# A nanobody against a bacterial thioredoxin family protein

The starting design is a nanobody modelled against the helical face of a bacterial thioredoxin family protein. Its CDR1, CDR2 and framework cover one helix, while CDR3 reaches toward a second.

Target sequence: MRKNGFTFLIFLLSILLFTSKGYAGELKWEHSAVSAFFKAMSEKKKIVLFVGRDECGQCRYMRTQVFESEKPAVKNLLKERFVLWFGDVDQDTDWRPVAHGLSEIPLPLICLIDPDSGNVYEDRTTGIQHGPEFYARLLKHASNEKKPGPSSSTGMSQAE

Starting nanobody: QVQLVESGGGLVQAGGSLRLSCAASGNIGDFYIVGWYRQTPGSQRELVATIALRRGSNAGNTNYVDSVKGRFTISGDNAKNTVYLQMSSLKPEDTAVYYCNLLDFDLERDRITSYWGQGTQVTVSS

Predicted starting complex, target first:
Amino acid sequence: MRKNGFTFLIFLLSILLFTSKGYAGELKWEHSAVSAFFKAMSEKKKIVLFVGRDECGQCRYMRTQVFESEKPAVKNLLKERFVLWFGDVDQDTDWRPVAHGLSEIPLPLICLIDPDSGNVYEDRTTGIQHGPEFYARLLKHASNEKKPGPSSSTGMSQAE
Amino acid sequence: QVQLVESGGGLVQAGGSLRLSCAASGNIGDFYIVGWYRQTPGSQRELVATIALRRGSNAGNTNYVDSVKGRFTISGDNAKNTVYLQMSSLKPEDTAVYYCNLLDFDLERDRITSYWGQGTQVTVSS
């Protein structure tokens, strides 16, 4: 007969893990370039910038069917390896420089940014990406486990 | 282009203070973020503090990593194109090369450009 409350607690925790799928919870979004870059630099992570609006069907698809999908692979990778930055096209302007060279921006705009480098333009897309393709895209950026110290060169700018 | 020069490093005893300067020359855009970073040999560069500034204003949003909160203060002086890191209550673990970084969010040209200084050594003796 189990009289140990610790044993019952372990059993109940097991049930919770099965029903909750661990802690793939709500993703946390930064709402400014300042907070996104600060967090990414301090946590040594890259940034996913998502530019969109509430009344955008493709934006809703990305949020609900890709980022917050019941299949947790994308969500877990985002939570563990990236800082998420939402640029609201109706409320914010600080995302605009990341869109440099784009004359029109079909929503959503999705950018992968390395805050340590001067090259913030190397991976940008417009429109949706389905889960498997987006996961592969994230893996490409998450495979860099360490960065060297910054270059001492002031000529590392990507502006031309 | 923008060039950054750090100064103000040196040797100081634990509990002491230093003020680092990051002087920017050249044409900076309308909005920019200056960060102070530090690095010890064999380690990756670590963020210390940031300030977000608009052209013509010294007031800006500041952020600090937990290990320096209450001890370090970042501030800007737009008239001199300079950002400062006032370091107080220094500890031996603050010993590092300190770098400034400027992220220029040029809204007129829709560009982001990152600039780095060459660094200044801070050594805190016990």

Numbering runs sequentially along each chain, without an antibody scheme. Binder Phe31, Ile33 and Ala52 touch target Val34, and binder Leu47 and Thr50 lie against target Phe38. In CDR3, Leu103 and Phe105 meet target Phe37, while Phe105, Leu107, Asp110 and Ile112 surround target Pro97.

All structures and binding outcomes here come from computation, not measurement. Each mutant is compared with the working design, the best so far, and every substitution is in the binder.

## Mutant 1

Q: What do I33L in CDR1 and L103P in CDR3 do?

A: Computed binding goes down. The original side chains touch target Val34 and Phe37 respectively, but the mutant has no reliable pose. Proline may distort the CDR3 backbone, though either substitution could be responsible.

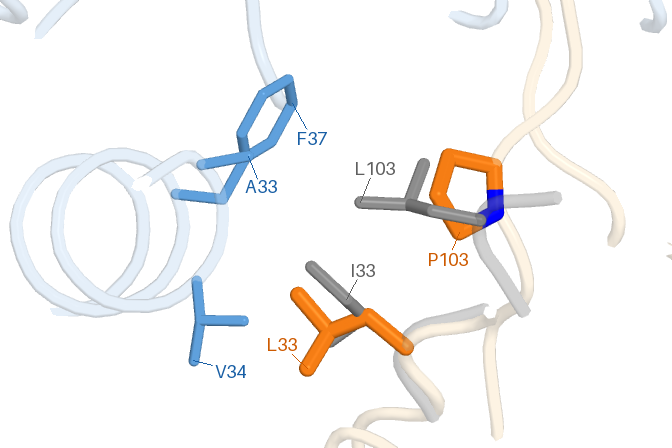
I33L and L103P overlaid on the earlier pose near target Val34 and Phe37, with old side chains gray, new ones orange and target residues blue. These views use one predicted model apiece and draw its polar contacts as dashes; only those that persist from model to model count as bonds in the text.

## Mutant 2

Q: How does T50P in CDR2 fare alongside I112D in CDR3?

A: The modelled interface deteriorates, and the pose becomes uncertain. Thr50 normally contacts target Phe38, and Ile112 contacts target Pro97 and Val120. Proline in a strand and charge against nonpolar groups are both plausible costs.

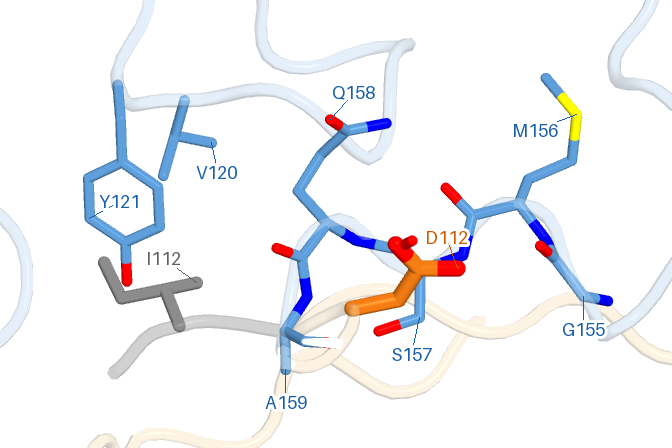
I112D overlaid on the earlier pose near target Val120 and Tyr121.

## Mutant 3

Q: What follows from F105M in CDR3?

A: Computed binding is about level, so the substitution is not kept. Methionine still touches target Ala33 but loses the ring's contacts with target Phe37 and Pro97. Its nonpolar character may be enough here.

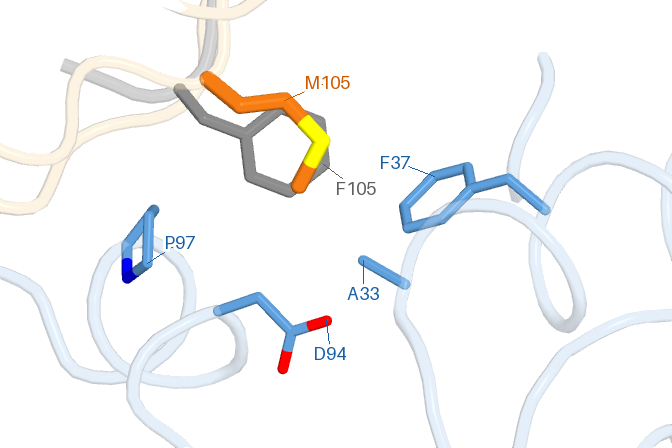
F105M beside target Ala33, Phe37 and Pro97.

## Mutant 4

Q: What happens with I112L and S114I in CDR3?

A: The modelled interface improves greatly, and both are kept. In a shifted pose, Leu112 retains target Pro97 and Val120, adds target Phe37, and hydrogen-bonds through its backbone to target Tyr121. Ser114 only grazes the target, whereas Ile114 rests against its Pro115 and Gly118. Extra nonpolar burial probably helps, though the two effects cannot be separated.

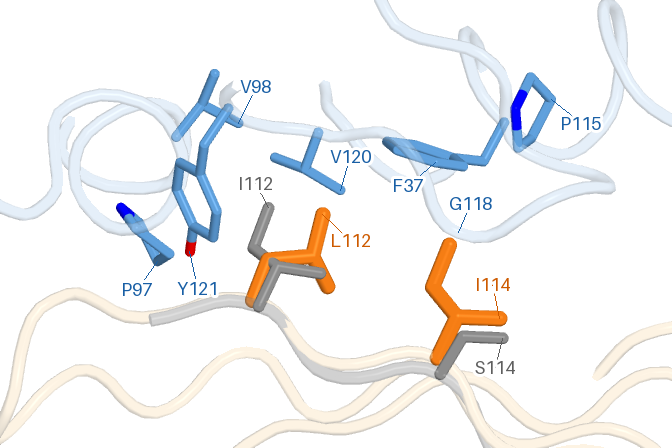
I112L and S114I among target Phe37, Pro97, Pro115, Val120 and Tyr121.

## Mutant 5

Q: What is the effect of D110W in CDR3?

A: It is predicted to boost binding and joins the working design. Aspartate's salt bridge to target Arg96 is lost, but tryptophan lies against target Arg96, Ala99 and Ile105, with backbone hydrogen bonding to target His100. The broad ring apparently offers more than the charge pair.

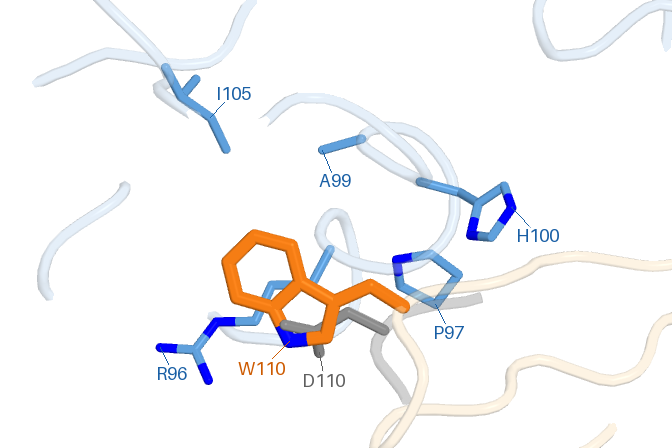
D110W near target Arg96, Ala99, His100 and Ile105.

## Mutant 6

Q: How do W110G and R111A in CDR3 compare?

A: Computed binding goes down sharply. Trp110's packing and hydrogen bonds disappear, as does Arg111's hydrogen bond to target His100. Both replacements merely brush the target, suggesting they are too small to hold the loop against it.

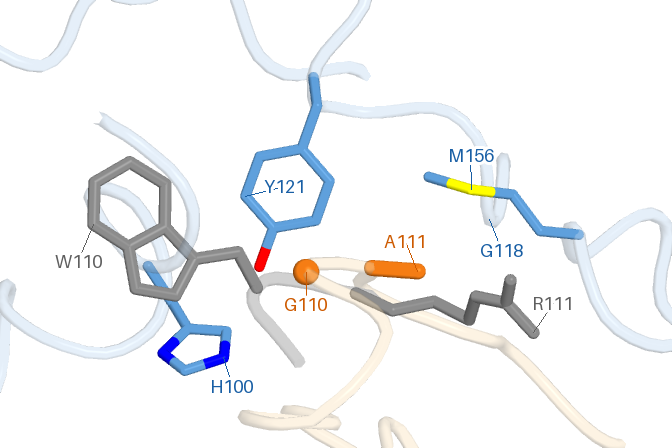
W110G and R111A near target His100 and Tyr121, with the old binder overlaid on the new pose.

## Mutant 7

Q: What comes of L103F and R111S in CDR3?

A: The mutant is about equal by the score and is set aside. Phe103 keeps leucine's contacts with target Phe37 and Met41 and adds target Pro115. Ser111 touches target His100 without arginine's hydrogen bond, and binder Arg45 gains a salt bridge to target Asp116. Gains and losses may cancel.

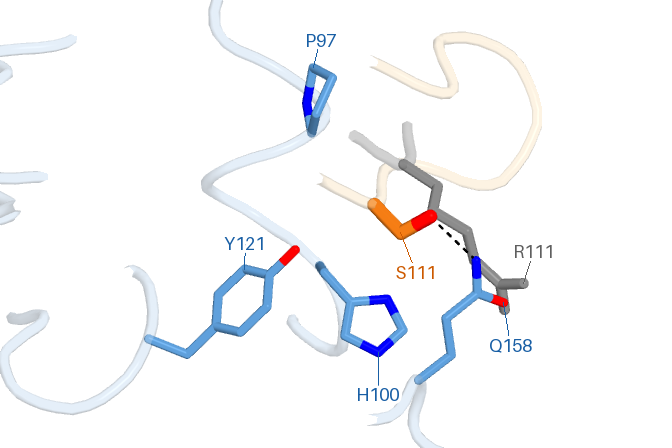
R111S near target His100 and Tyr121.

## Mutant 8

Q: What do D106N and W110A in CDR3 bring?

A: They are expected to reduce affinity greatly. Position 106 only skims target Pro97 either way. In the shifted pose, Ala110 keeps the backbone hydrogen bonds to target His100 but loses tryptophan's packing, suggesting those bonds alone are insufficient.

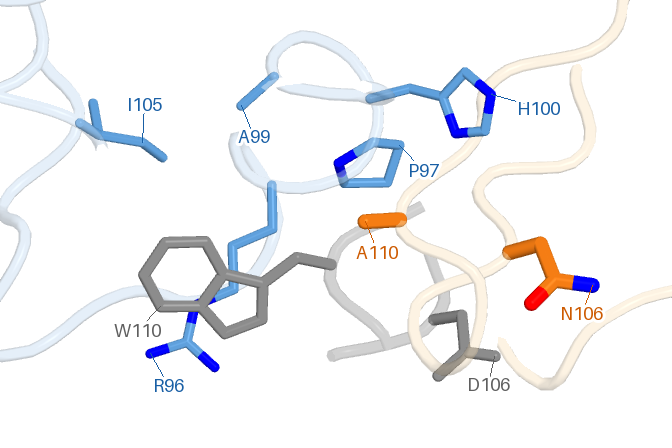
W110A and D106N near target Arg96, Pro97, His100 and Ile105.

## Mutant 9

Q: How does T50Y in CDR2 combine with I114V in CDR3?

A: The modelled interface deteriorates badly. Tyr50 adds a hydrogen bond to target Phe38's backbone, and Val114 touches target Ser117 as well as Gly118. However, the pose shifts, and binder Ile33, Leu47 and Leu103 lose target Val34, Phe38 and Met41 respectively. Tyrosine's bulk may displace these neighbours.

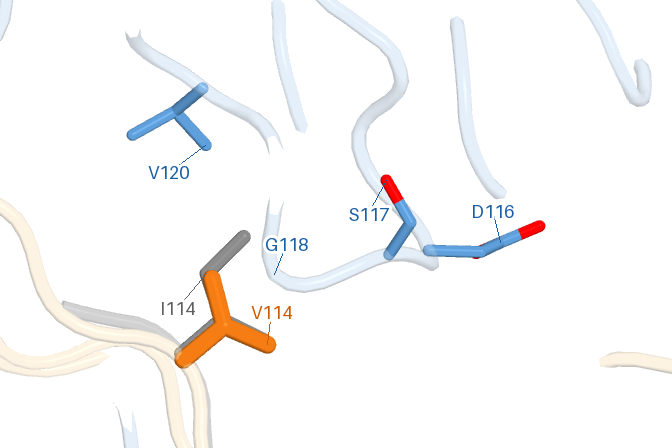
I114V near target Ser117 and Gly118, with the old binder overlaid on the new pose.

## Mutant 10

Q: What about I28L in CDR1 with L107I in CDR3?

A: The pair is expected to enhance affinity and is carried forward. Position 28 has no stable contact before or after, while Ile107 adds target Thr93 and Asp94 to Pro97, perhaps through a better-fitting branch. Elsewhere, binder Phe31 reaches target Asp94 and binder Tyr37 hydrogen-bonds to target Asp116, though Leu103 loses target Met41.

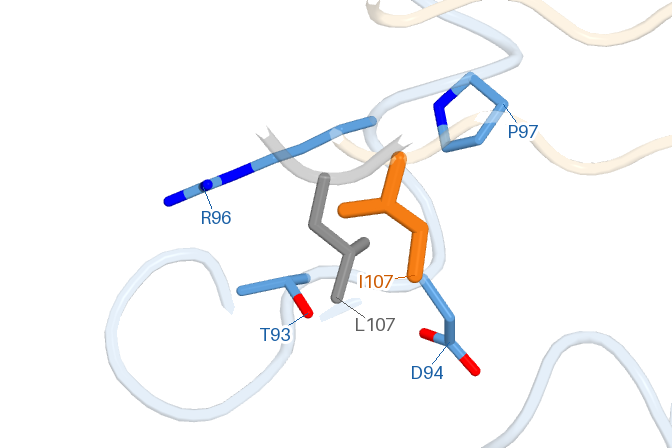
L107I beside target Thr93, Asp94 and Pro97.

## Mutant 11

Q: What results from W110I and R111W in CDR3?

A: The mutant is far inferior by the score and has no dependable pose. Trp110 in the working design covers target Trp95, Arg96, Ala99 and Ile105, while Arg111 touches target His100. A ring one position along apparently cannot stand in for Trp110.

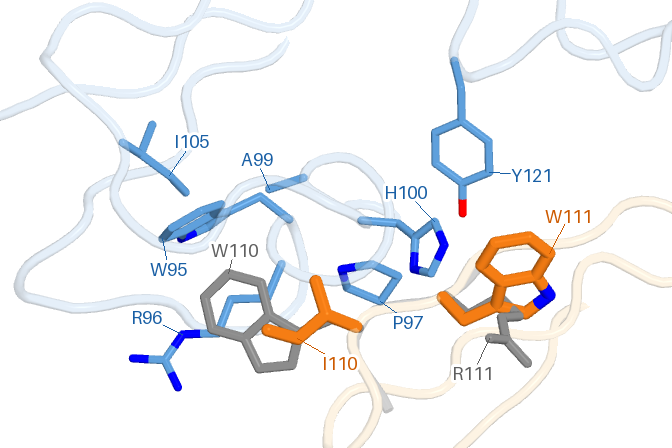
W110I and R111W near target Trp95, Arg96, His100 and Ile105.

## Mutant 12

Q: What do W110G and I114R in CDR3 do together?

A: They are predicted to diminish binding severely, and the pose moves. Gly110 exchanges tryptophan's contacts for a backbone hydrogen bond to target Tyr121. Arg114 trades packing against target Pro115 and Val120 for a hydrogen bond to the Pro115 backbone. These polar links seem poor compensation for lost burial.

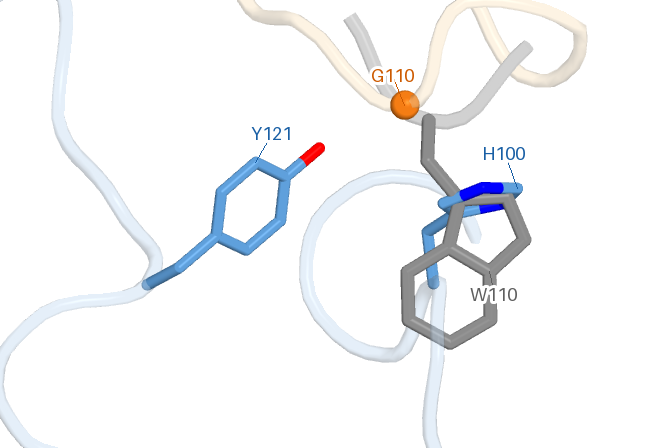
W110G near target His100 and Tyr121, with the old binder overlaid on the new pose.

## Mutant 13

Q: How does F105K in CDR3 fare?

A: Computed binding goes down steeply, and no trustworthy pose emerges. Phe105 sits among target Ala33, Phe37 and Pro97. Since methionine is tolerated in an earlier background, lysine's charge is the likely problem in this nonpolar site.

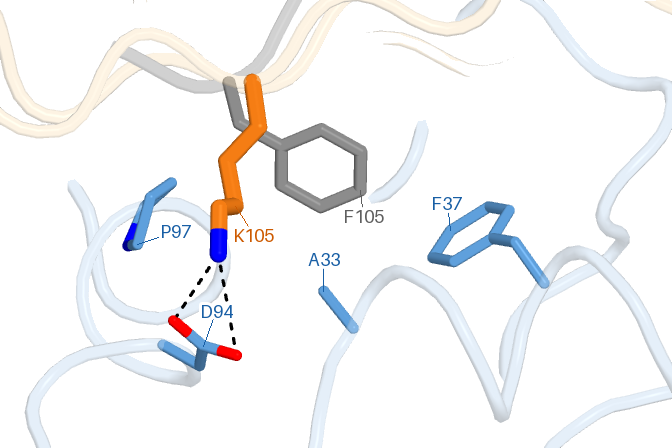
F105K near target Ala33, Phe37 and Pro97.

## Mutant 14

Q: What is the result of D106Y in CDR3?

A: It is inferior by the score. Both side chains scarcely reach target Pro97, so local contacts do not explain this. Farther away, binder Trp116 loses target Asp116 and Pro150, while Arg111 gains target Glu160.

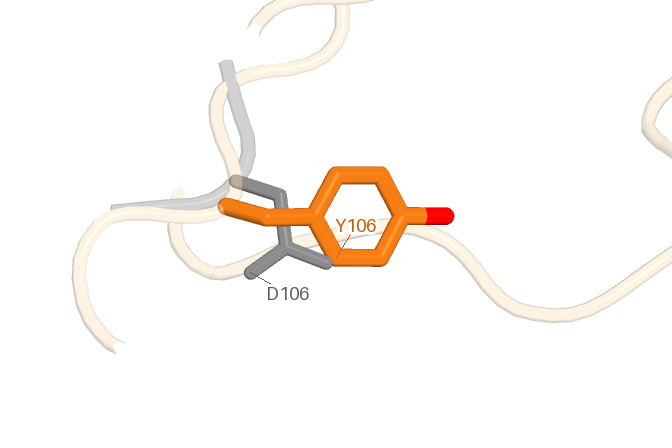
D106Y, with no target residue close enough to draw.

## Mutant 15

Q: What does R54K in CDR2 do?

A: Computed binding goes up, and this becomes the working design. Neither positively charged side chain holds a steady target contact, and binder Trp116 loses its contacts with target Asp116 and Pro150. The contacts do not account for the gain.

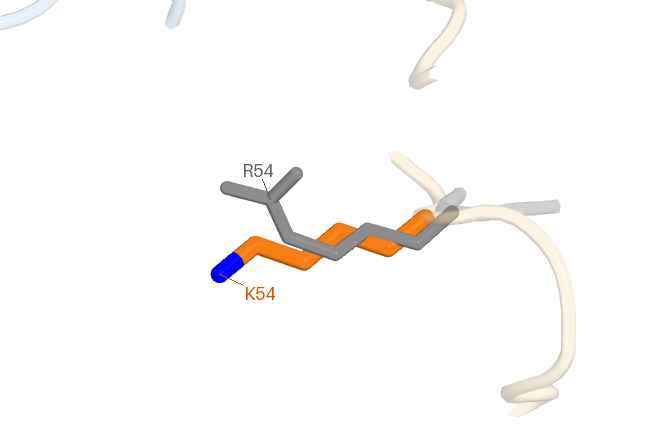
R54K, with no target residue close enough to draw.

## Mutant 16

Q: How do F31W in CDR1 and I51L in CDR2 perform?

A: The modelled interface deteriorates greatly. Phe31 touches target Ala33, Val34 and Asp94, but tryptophan keeps only Val34, perhaps because its larger ring fits poorly. Position 51 hardly touches target Phe38 either way, though it could still contribute.

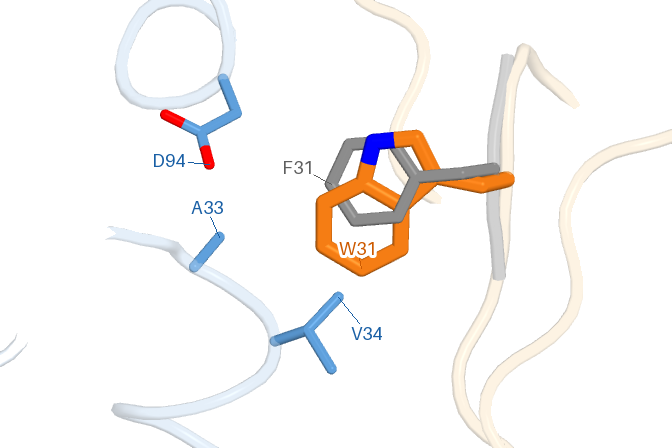
F31W near target Ala33, Val34 and Asp94.

## Mutant 17

Q: What happens with F31M in CDR1?

A: It is predicted to diminish binding. Methionine also keeps only target Val34, while binder Arg45 gains a contact with target Gly149. Phenylalanine's shape seems better suited to spanning this site.

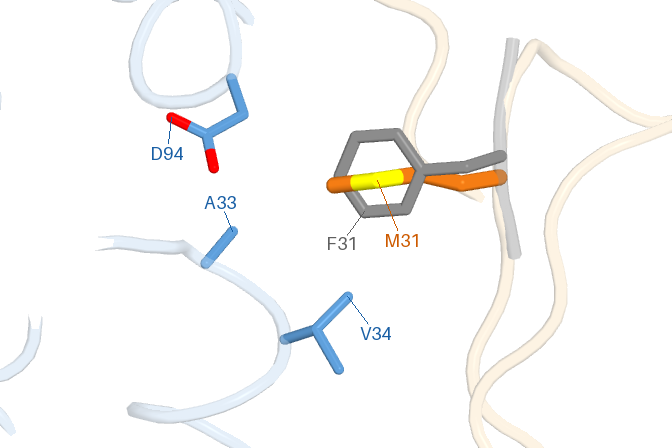
F31M near target Ala33, Val34 and Asp94.

## What this target wants from a binder

The best design is mutant 15, carrying I28L, R54K, L107I, D110W, I112L and S114I. It is far superior to the start by the score, with a confidently predicted interface.

Final nanobody: QVQLVESGGGLVQAGGSLRLSCAASGNLGDFYIVGWYRQTPGSQRELVATIALKRGSNAGNTNYVDSVKGRFTISGDNAKNTVYLQMSSLKPEDTAVYYCNLLDFDIERWRLTIYWGQGTQVTVSS

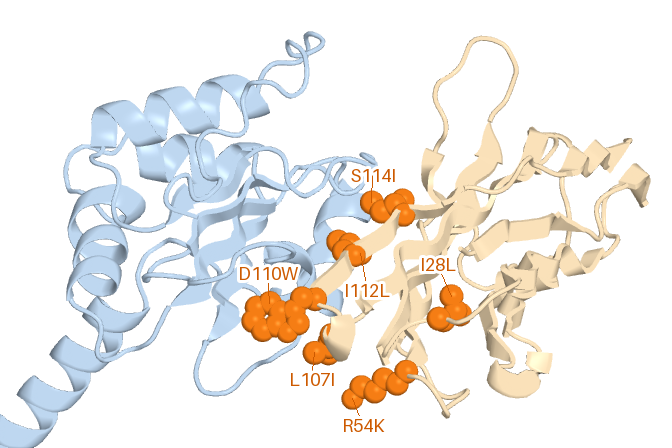
The final complex, with the target pale blue, the binder pale orange and changed side chains as orange spheres.

The predictions favor nonpolar coverage of both target helices. On the first, binder Phe31 spans target Ala33 and Val34, while binder Ile33, Leu47, Thr50, Ala52 and Leu103 cover target Val34, Phe37, Phe38 and Met41.

Around target Pro97, they favor a nonpolar side chain at binder position 105, with Ile107 and Leu112 alongside. Ile114 accompanies the largest gain, although its contacts vary. Position 110 does best with tryptophan, which covers target Trp95, Arg96, Ala99 and Ile105 while its backbone hydrogen-bonds to target His100.

The predictions argue against charge at 105 and against replacing Phe31 or Trp110. Paired substitutions also caution against charge at 112 or 114, proline at 50 or 103, and a bulky ring at 50. Added hydrogen bonds do not appear to make up for lost nonpolar packing.